Nanobody design against an Actinomycetaceae antitoxin

A lone tryptophan marks the binding site on this target, a ribbon-helix-helix antitoxin protein from an Actinomycetaceae toxin-antitoxin system. It shares a helix with several valines, forming a hydrophobic strip with charged residues around its edges.

Target sequence: MLTYNELTRGGTMDRDSLYDAARQALSREGHEDGGPGFRLDCVDAVTRWVVAVAVEKAAATTLLDADIQGASTVEDLVDLADVQTQAADRRAGA

Starting nanobody (VHH) sequence: QVQLVETGGGLVQPGGSLRLSCTASGFTGVIYLMTWYRQAPGKQRELVAVIRVATDFPNYTDSVRGRFTISRDNTKNMVYLQMNSLKPEDTAVYYCNVETDVSWGQGTQVTVSS

Structure prediction before any mutation:
Amino acid sequence: MLTYNELTRGGTMDRDSLYDAARQALSREGHEDGGPGFRLDCVDAVTRWVVAVAVEKAAATTLLDADIQGASTVEDLVDLADVQTQAADRRAGA
Amino acid sequence: QVQLVETGGGLVQPGGSLRLSCTASGFTGVIYLMTWYRQAPGKQRELVAVIRVATDFPNYTDSVRGRFTISRDNTKNMVYLQMNSLKPEDTAVYYCNVETDVSWGQGTQVTVSS
């Protein structure tokens, strides 16, 4: 992967960077298979929240608690963050 | 340069309670998550509880849900873990962390023994 800093400049976020953040968080918690289809509803609740916050941080956004609880996969979290980041960029000066 | 200091551990009988405290200093920027982990002898460090700073929403691993309560002080970089109904299986060194930095403190020992 290209360096994270070269792919992002505040605003629209590269989805690969968000997937990388999720994968790294899962790996640190002992889950080496953390791709987009990884099932968050099959791991302990604390793991879901660690992954969700890693995605929030990478996207520089804040997800709703209910949306985090409703996410079934890593892809669901990335989709939520991507949508919120795009909405914020339009409001900031698109 | 984030420094984490855990306190409040000790020796307690099964069924007892302890309250752990963690002070995070040297942090600049946004803290998104505050966490407690524990590590029993011969085991990997495991997540115990998390609190999402933006909403103060807590979550717990199944083995401690209903017995442990994570909380934080909004005016300070402090996080707490109230541990009730302690079991021998809770014996471990407990560590706090902030999501954006992997530095670890020395931890605080909790020993639950009759």

Numbering is sequential along each chain and follows no antibody scheme. All structures and changes in binding described here are computed predictions, not measurements.

In the starting model, binder Leu33, Leu47 and Val50 cover the valines, while binder Arg52, Phe57 and Asn59 surround target Trp49. Each candidate applies one or more swaps to the working design, the best nanobody so far.

The first candidate combines Tyr32→Trp in CDR1, Arg52→Gly in CDR2 and Glu99→Leu in CDR3. The tyrosine rests on target Val53 and Lys57, the arginine forms salt bridges with target Glu56 and Asp65, and the glutamate pairs with target Lys57. The swaps are predicted to diminish binding sharply. No reliable pose emerges, so the removal of the charge pairs is only a plausible cause.

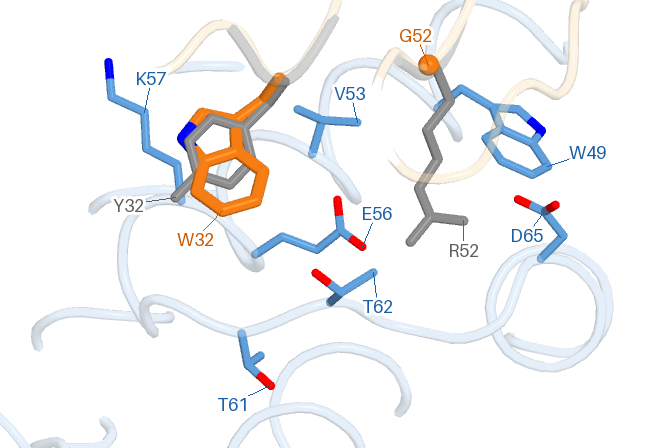
Arg52→Gly and Tyr32→Trp are overlaid on the earlier pose, with old side chains gray, new ones orange and target residues, including Trp49, Glu56 and Asp65, blue. These views use one predicted model apiece and draw its polar contacts as dashes; the discussion ignores those that don't recur across predictions.

Val50→Pro, Arg52→Pro and Phe57→Tyr all fall in CDR2. Binder Val50 touches target Val46, while Arg52 and Phe57 both meet target Trp49 and Asp65. The modelled interface deteriorates severely, and the nanobody cannot be placed with confidence. The prolines may distort the backbone, besides removing the arginine's charge, but the effects cannot be separated.

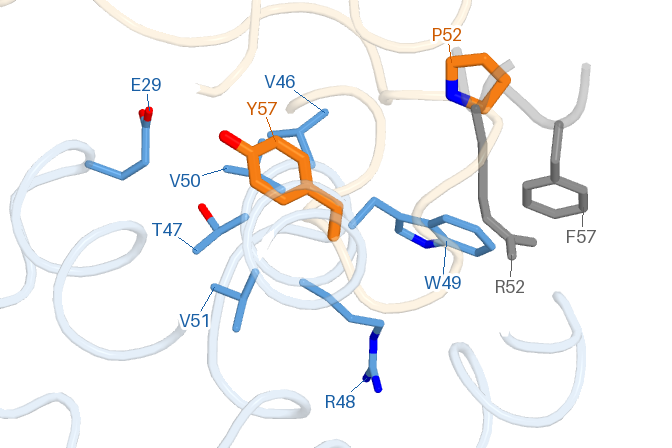
Arg52→Pro and Phe57→Tyr are overlaid on the earlier pose near target Val46, Trp49 and Val50.

Pro58→Thr changes a CDR2 residue that has no lasting contact with the target. Predicted binding is essentially unchanged, and the swap is set aside. The threonine also makes no stable contact. Elsewhere, binder Thr100 gains a hydrogen bond to target Arg28 and binder Arg52 loses some packing, shifts that may offset each other.

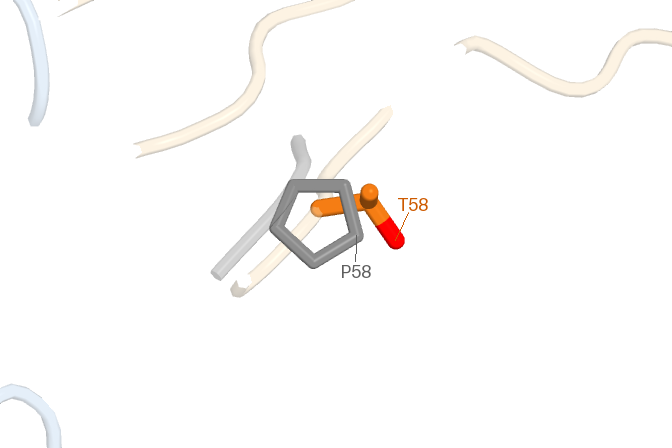
Pro58→Thr is shown with no target residue near enough to draw.

Glu99→Asp shortens the CDR3 acid that pairs with target Lys57. The modelled interface holds level, so the starting design stays. Aspartate keeps the salt bridge and lies against the lysine, whose flexibility probably accommodates either length of acid.

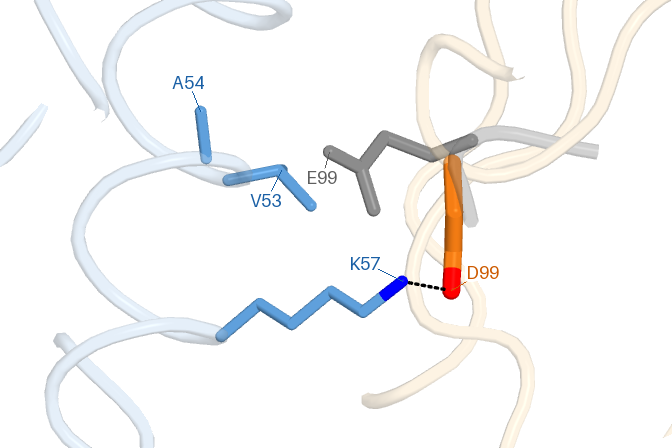
Glu99→Asp appears with target Val53, Ala54 and Lys57.

The next candidate carries Leu33→Gln, Arg52→Ile and Phe57→Ile. The CDR1 leucine covers target Val50 and Val53, and the two CDR2 residues flank target Trp49 and reach Asp65. This set is predicted to diminish binding greatly. There is no trustworthy pose to inspect, though a polar group over the valines, a lost charge and a lost aromatic ring could each contribute.

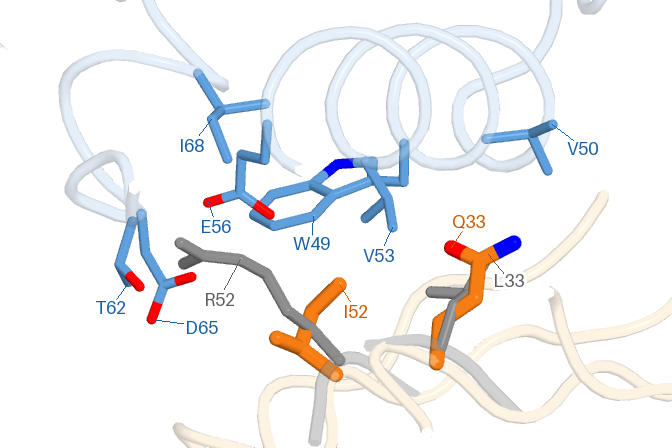
Arg52→Ile and Leu33→Gln are overlaid on the earlier pose beside target Trp49, Val50, Val53 and Asp65.

Tyr32→Arg replaces the CDR1 ring lying on target Val53 and Lys57. The modelled interface improves, and this becomes the working design. Arginine retains that packing, adds a salt bridge to target Glu56, and hydrogen-bonds to target Thr62 and the backbone of target Thr61. A long side chain with a positive tip seems to suit this spot, crossing the helix to donate hydrogen bonds to the loop beyond.

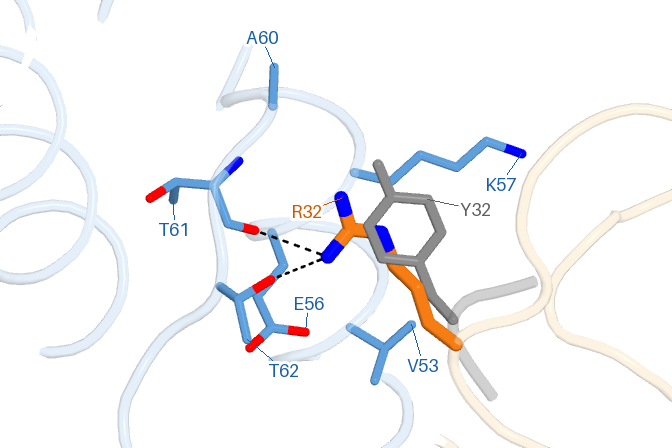
Tyr32→Arg appears with target Val53, Glu56, Lys57, Thr61 and Thr62.

Leu33→Ile is paired with Glu99→Tyr. In the working design, the leucine contacts target Trp49, Val50 and Val53, and the glutamate now rests on Val53. Together the swaps are predicted to diminish binding steeply, leaving no dependable pose. Isoleucine's branching near the backbone or tyrosine's bulk might spoil the fit against the helix.

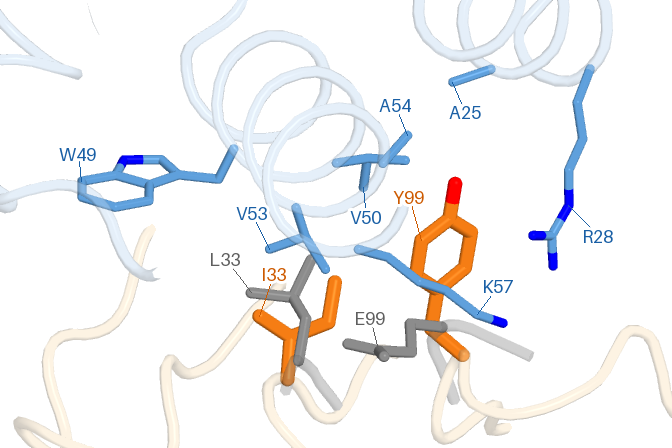
Glu99→Tyr and Leu33→Ile are shown with target Arg28, Trp49, Val50, Val53 and Lys57.

In CDR2, Thr55→Pro and Asn59→Ile alter a threonine that hydrogen-bonds to target Asp65 and an asparagine lying against target Trp49. The modelled interface deteriorates badly. Ile59 spreads over target Ala45, Val46 and Trp49, but Pro55 loses hold of the target and binder Arg32 sheds some packing. Proline cannot donate the threonine's hydrogen bond and may reshape the loop, although the isoleucine could share the blame.

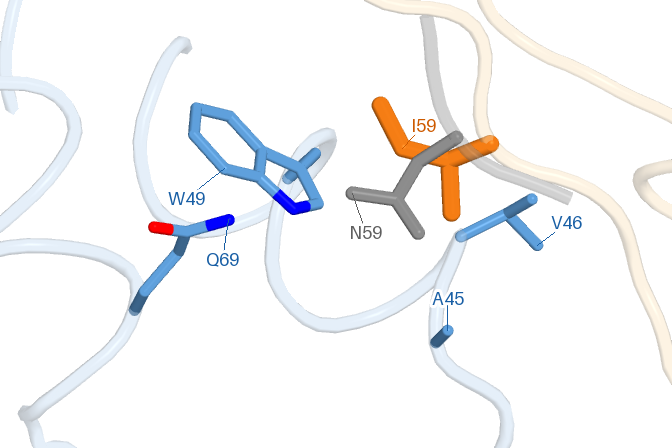
Asn59→Ile appears with target Ala45, Val46, Trp49 and Gln69.

Arg32→Val and Glu99→Ile exchange two charged residues for hydrophobic ones. Both originals touch target Val53, and the arginine extends to target Glu56, Thr61 and Thr62. The pair is predicted to diminish binding by a wide margin. Val32 only grazes target Val53, while Ile99 settles on target Val50. Losing the arginine's reach and polar contacts is a likely part of the cost.

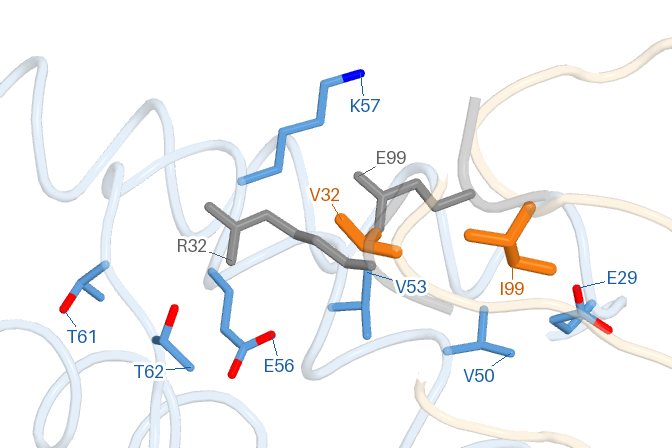
Arg32→Val and Glu99→Ile are shown with target Val50, Val53, Glu56 and Thr62.

Glu99→Asp, Thr100→Gly and Val102→Asp rework CDR3. The glutamate sits on target Val53, the threonine brushes target Lys57, and the valine has no regular partner. The combination is predicted to boost binding, and all three swaps enter the working design. Asp99 lies against target Val53 and Lys57, hydrogen-bonding to the lysine through its own backbone. The Gly100 backbone bonds to target Arg28, which Asp102 just reaches. A more pliable, more acidic loop may fit better between these basic residues. Since Glu99→Asp alone is neutral in the starting design, the gain probably involves the other swaps.

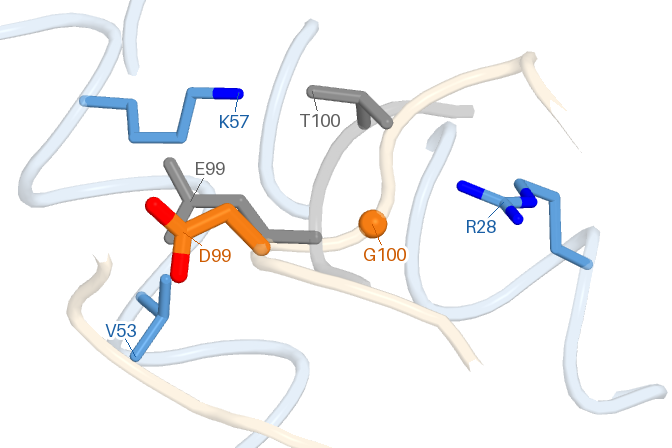
Glu99→Asp and Thr100→Gly appear with target Arg28, Val53 and Lys57.

Arg52→Ser comes with Asp99→Glu. The arginine lies on target Trp49, bridges Glu56 and Asp65 and bonds to the Leu63 backbone, while the aspartate contacts target Val53 and Lys57. The modelled interface deteriorates sharply. Ser52 still touches target Trp49 and hydrogen-bonds to Asp65, but cannot form salt bridges. Binder Arg32 shifts toward target Leu63 and Asp65, giving up its earlier hydrogen bonds, and Glu99 leaves target Lys57. The rearrangement suggests that one arginine cannot do the work of two.

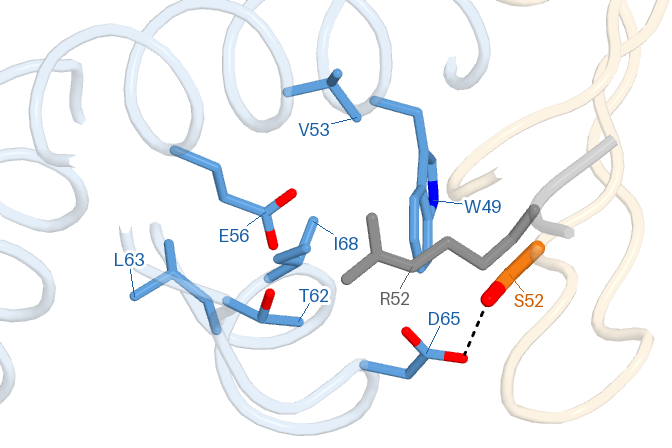
Arg52→Ser is shown with target Trp49, Glu56, Leu63 and Asp65.

Arg32→Lys keeps the charge on the CDR1 residue that spans target Val53, Glu56, Thr61 and Thr62. Predicted binding stays about the same, and arginine is retained. Lysine makes similar packing contacts and hydrogen-bonds to the same loop residues, without the salt bridge to target Glu56. Length and a positive, hydrogen-bonding tip therefore seem to matter more than that particular pairing.

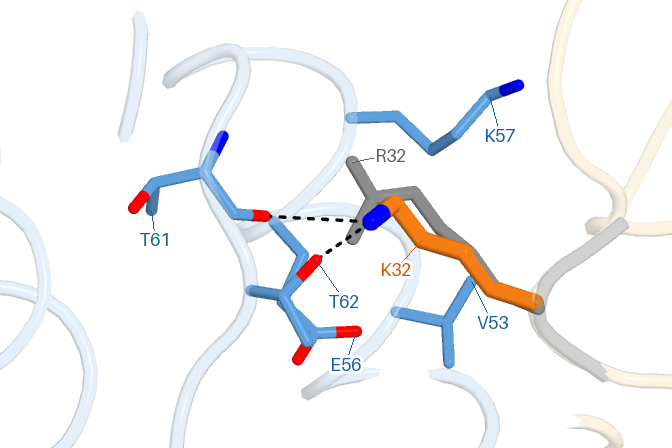
Arg32→Lys appears with target Val53, Glu56, Lys57, Thr61 and Thr62.

Leu33→Ile, Thr55→Asn and Gly100→Tyr place one swap in each CDR. The leucine covers target Trp49, Val50 and Val53, the threonine bonds to target Asp65, and the glycine backbone bonds to target Arg28. These swaps are predicted to diminish binding strongly. Both hydrogen bonds survive and Tyr100 adds packing on target Arg28, Val50 and Ala54, but Ile33 no longer reaches the tryptophan. The contacts hardly explain so large a drop. Leu33→Ile is a suspect because it also appears in an earlier poor candidate, though never alone.

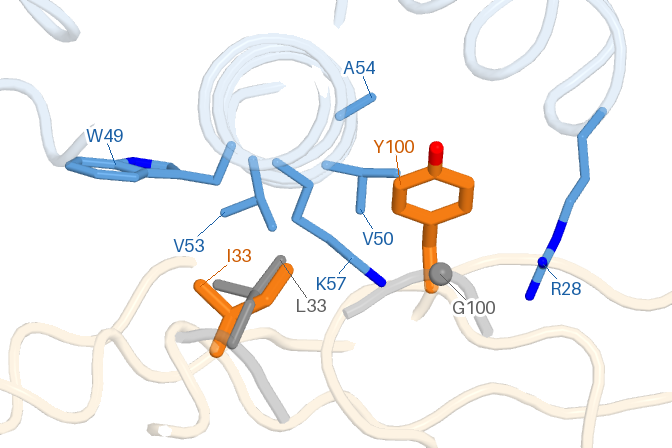
Gly100→Tyr and Leu33→Ile are shown with target Arg28, Trp49, Val50 and Ala54.

Another candidate joins Val50→Trp and Thr55→Tyr in CDR2 with Asn97→Glu in CDR3. The valine sits against target Val46 and Trp49, the threonine bonds to target Asp65, and the asparagine skims target Arg28. The modelled interface deteriorates greatly. Trp50 touches only the target tryptophan, Tyr55 loses the hydrogen bond, and Glu97 finds no partner. The whole nanobody shifts, taking its framework residues Tyr37 and Leu47 off target Glu29, perhaps because the larger rings do not fit the original arrangement.

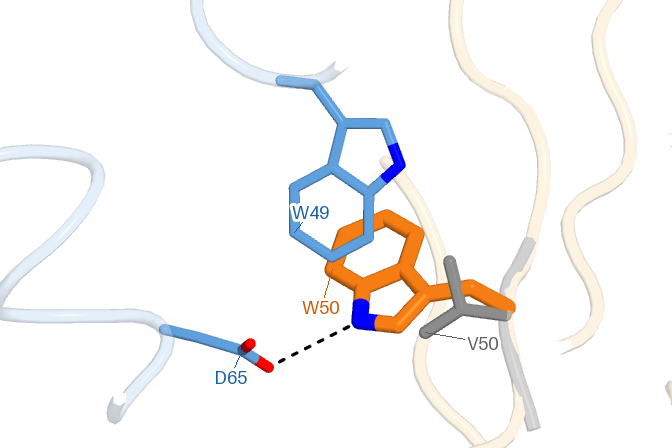
Val50→Trp appears near target Trp49 and Asp65, with the old binder overlaid on the new pose.

Ala54→Arg and Pro58→Thr change two CDR2 residues, neither in regular contact with the target. The pair is predicted to boost binding, and both swaps are carried forward. Arg54 lies against target Thr62, while Thr58 still has no partner. Binder Thr61 regains a hydrogen bond to target Asp44, although binder Arg32 loses its bond to target Thr62. Because Pro58→Thr alone is neutral in the starting design, the arginine is the likelier contributor, possibly by extending the interface and adding positive charge near an acidic region.

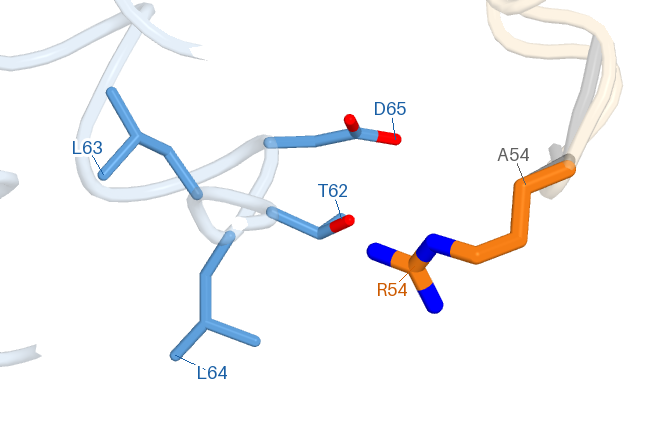
Ala54→Arg is shown with target Thr62, Leu63, Leu64 and Asp65.

Gly100→Asn adds a side chain at a CDR3 position now in only light contact with target Arg28. The modelled interface is about as good as before, so glycine stays. Asn100 bonds through its backbone to that arginine, and both touches target Val50 and hydrogen-bonds to its backbone. The added contacts bring no evident gain, perhaps because burying an amide has its own cost.

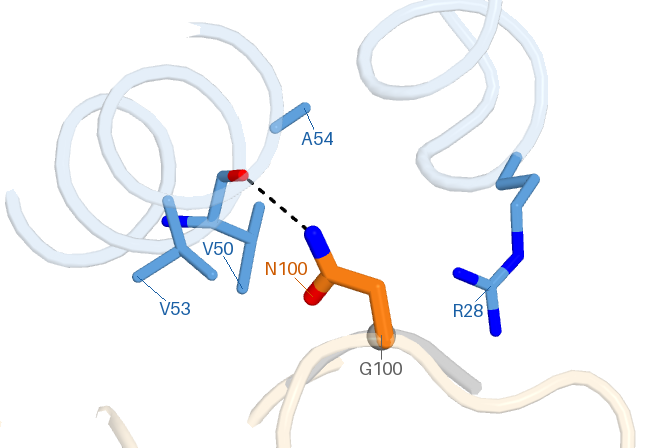
Gly100→Asn appears with target Arg28, Val50, Val53 and Ala54.

Val30→Ser in CDR1 and Asp101→Thr in CDR3 replace residues with no persistent target contact. Predicted binding is effectively unmoved, and neither swap is kept. The new residues do not engage the target either, which probably explains the tolerance.

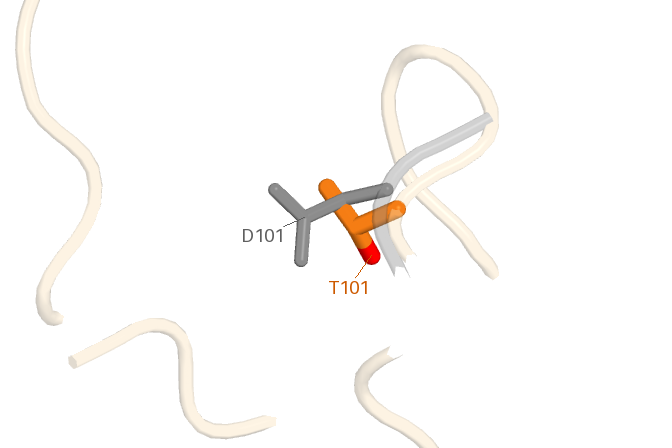
Asp101→Thr is shown with no target residue close enough to include.

The best design overall carries Tyr32→Arg, Ala54→Arg, Pro58→Thr, Glu99→Asp, Thr100→Gly and Val102→Asp. Together they are predicted to boost binding greatly over the start, and the interface is modelled with confidence.

Final nanobody sequence: QVQLVETGGGLVQPGGSLRLSCTASGFTGVIRLMTWYRQAPGKQRELVAVIRVRTDFTNYTDSVRGRFTISRDNTKNMVYLQMNSLKPEDTAVYYCNVDGDDSWGQGTQVTVSS

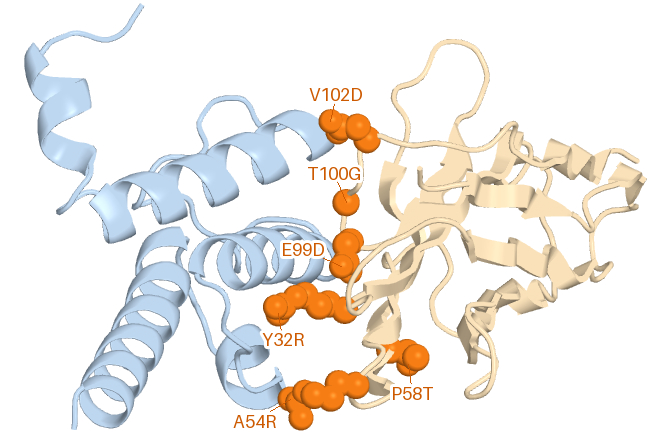
The whole final complex is shown with the target pale blue, the binder pale orange and side chains that differ from the start as orange spheres.

The predictions favor a close-fitting hydrophobic center, with binder Leu33, Leu47, Val50 and Phe57 covering target Trp49 and its neighboring valines. Beside it they favor long, positive side chains: Arg52 between target Glu56 and Asp65, arginine or lysine at binder position 32 reaching the target Thr61 backbone, and probably Arg54 against target Thr62. Hydrogen bonds line the rim, from binder Tyr37, Thr55 and Thr61 to target Glu29, Asp65 and Asp44, respectively. Facing target Arg28 and Lys57, the preferred CDR3 is acidic, with aspartates at 99 and 102 and glycine or asparagine at 100.

Binder positions 30, 58 and 101 tolerate the swaps tried. The changes to avoid come from combined swaps, so each is a caution rather than a proven cause: replacing Arg52 or Leu33, putting a short hydrophobic residue at 32, introducing proline or bulky rings at 50 or 55, and making 99 hydrophobic or aromatic. Extra contacts alone do not reliably improve predicted binding, and the models do best when the center is left intact and complementary charge is added around it.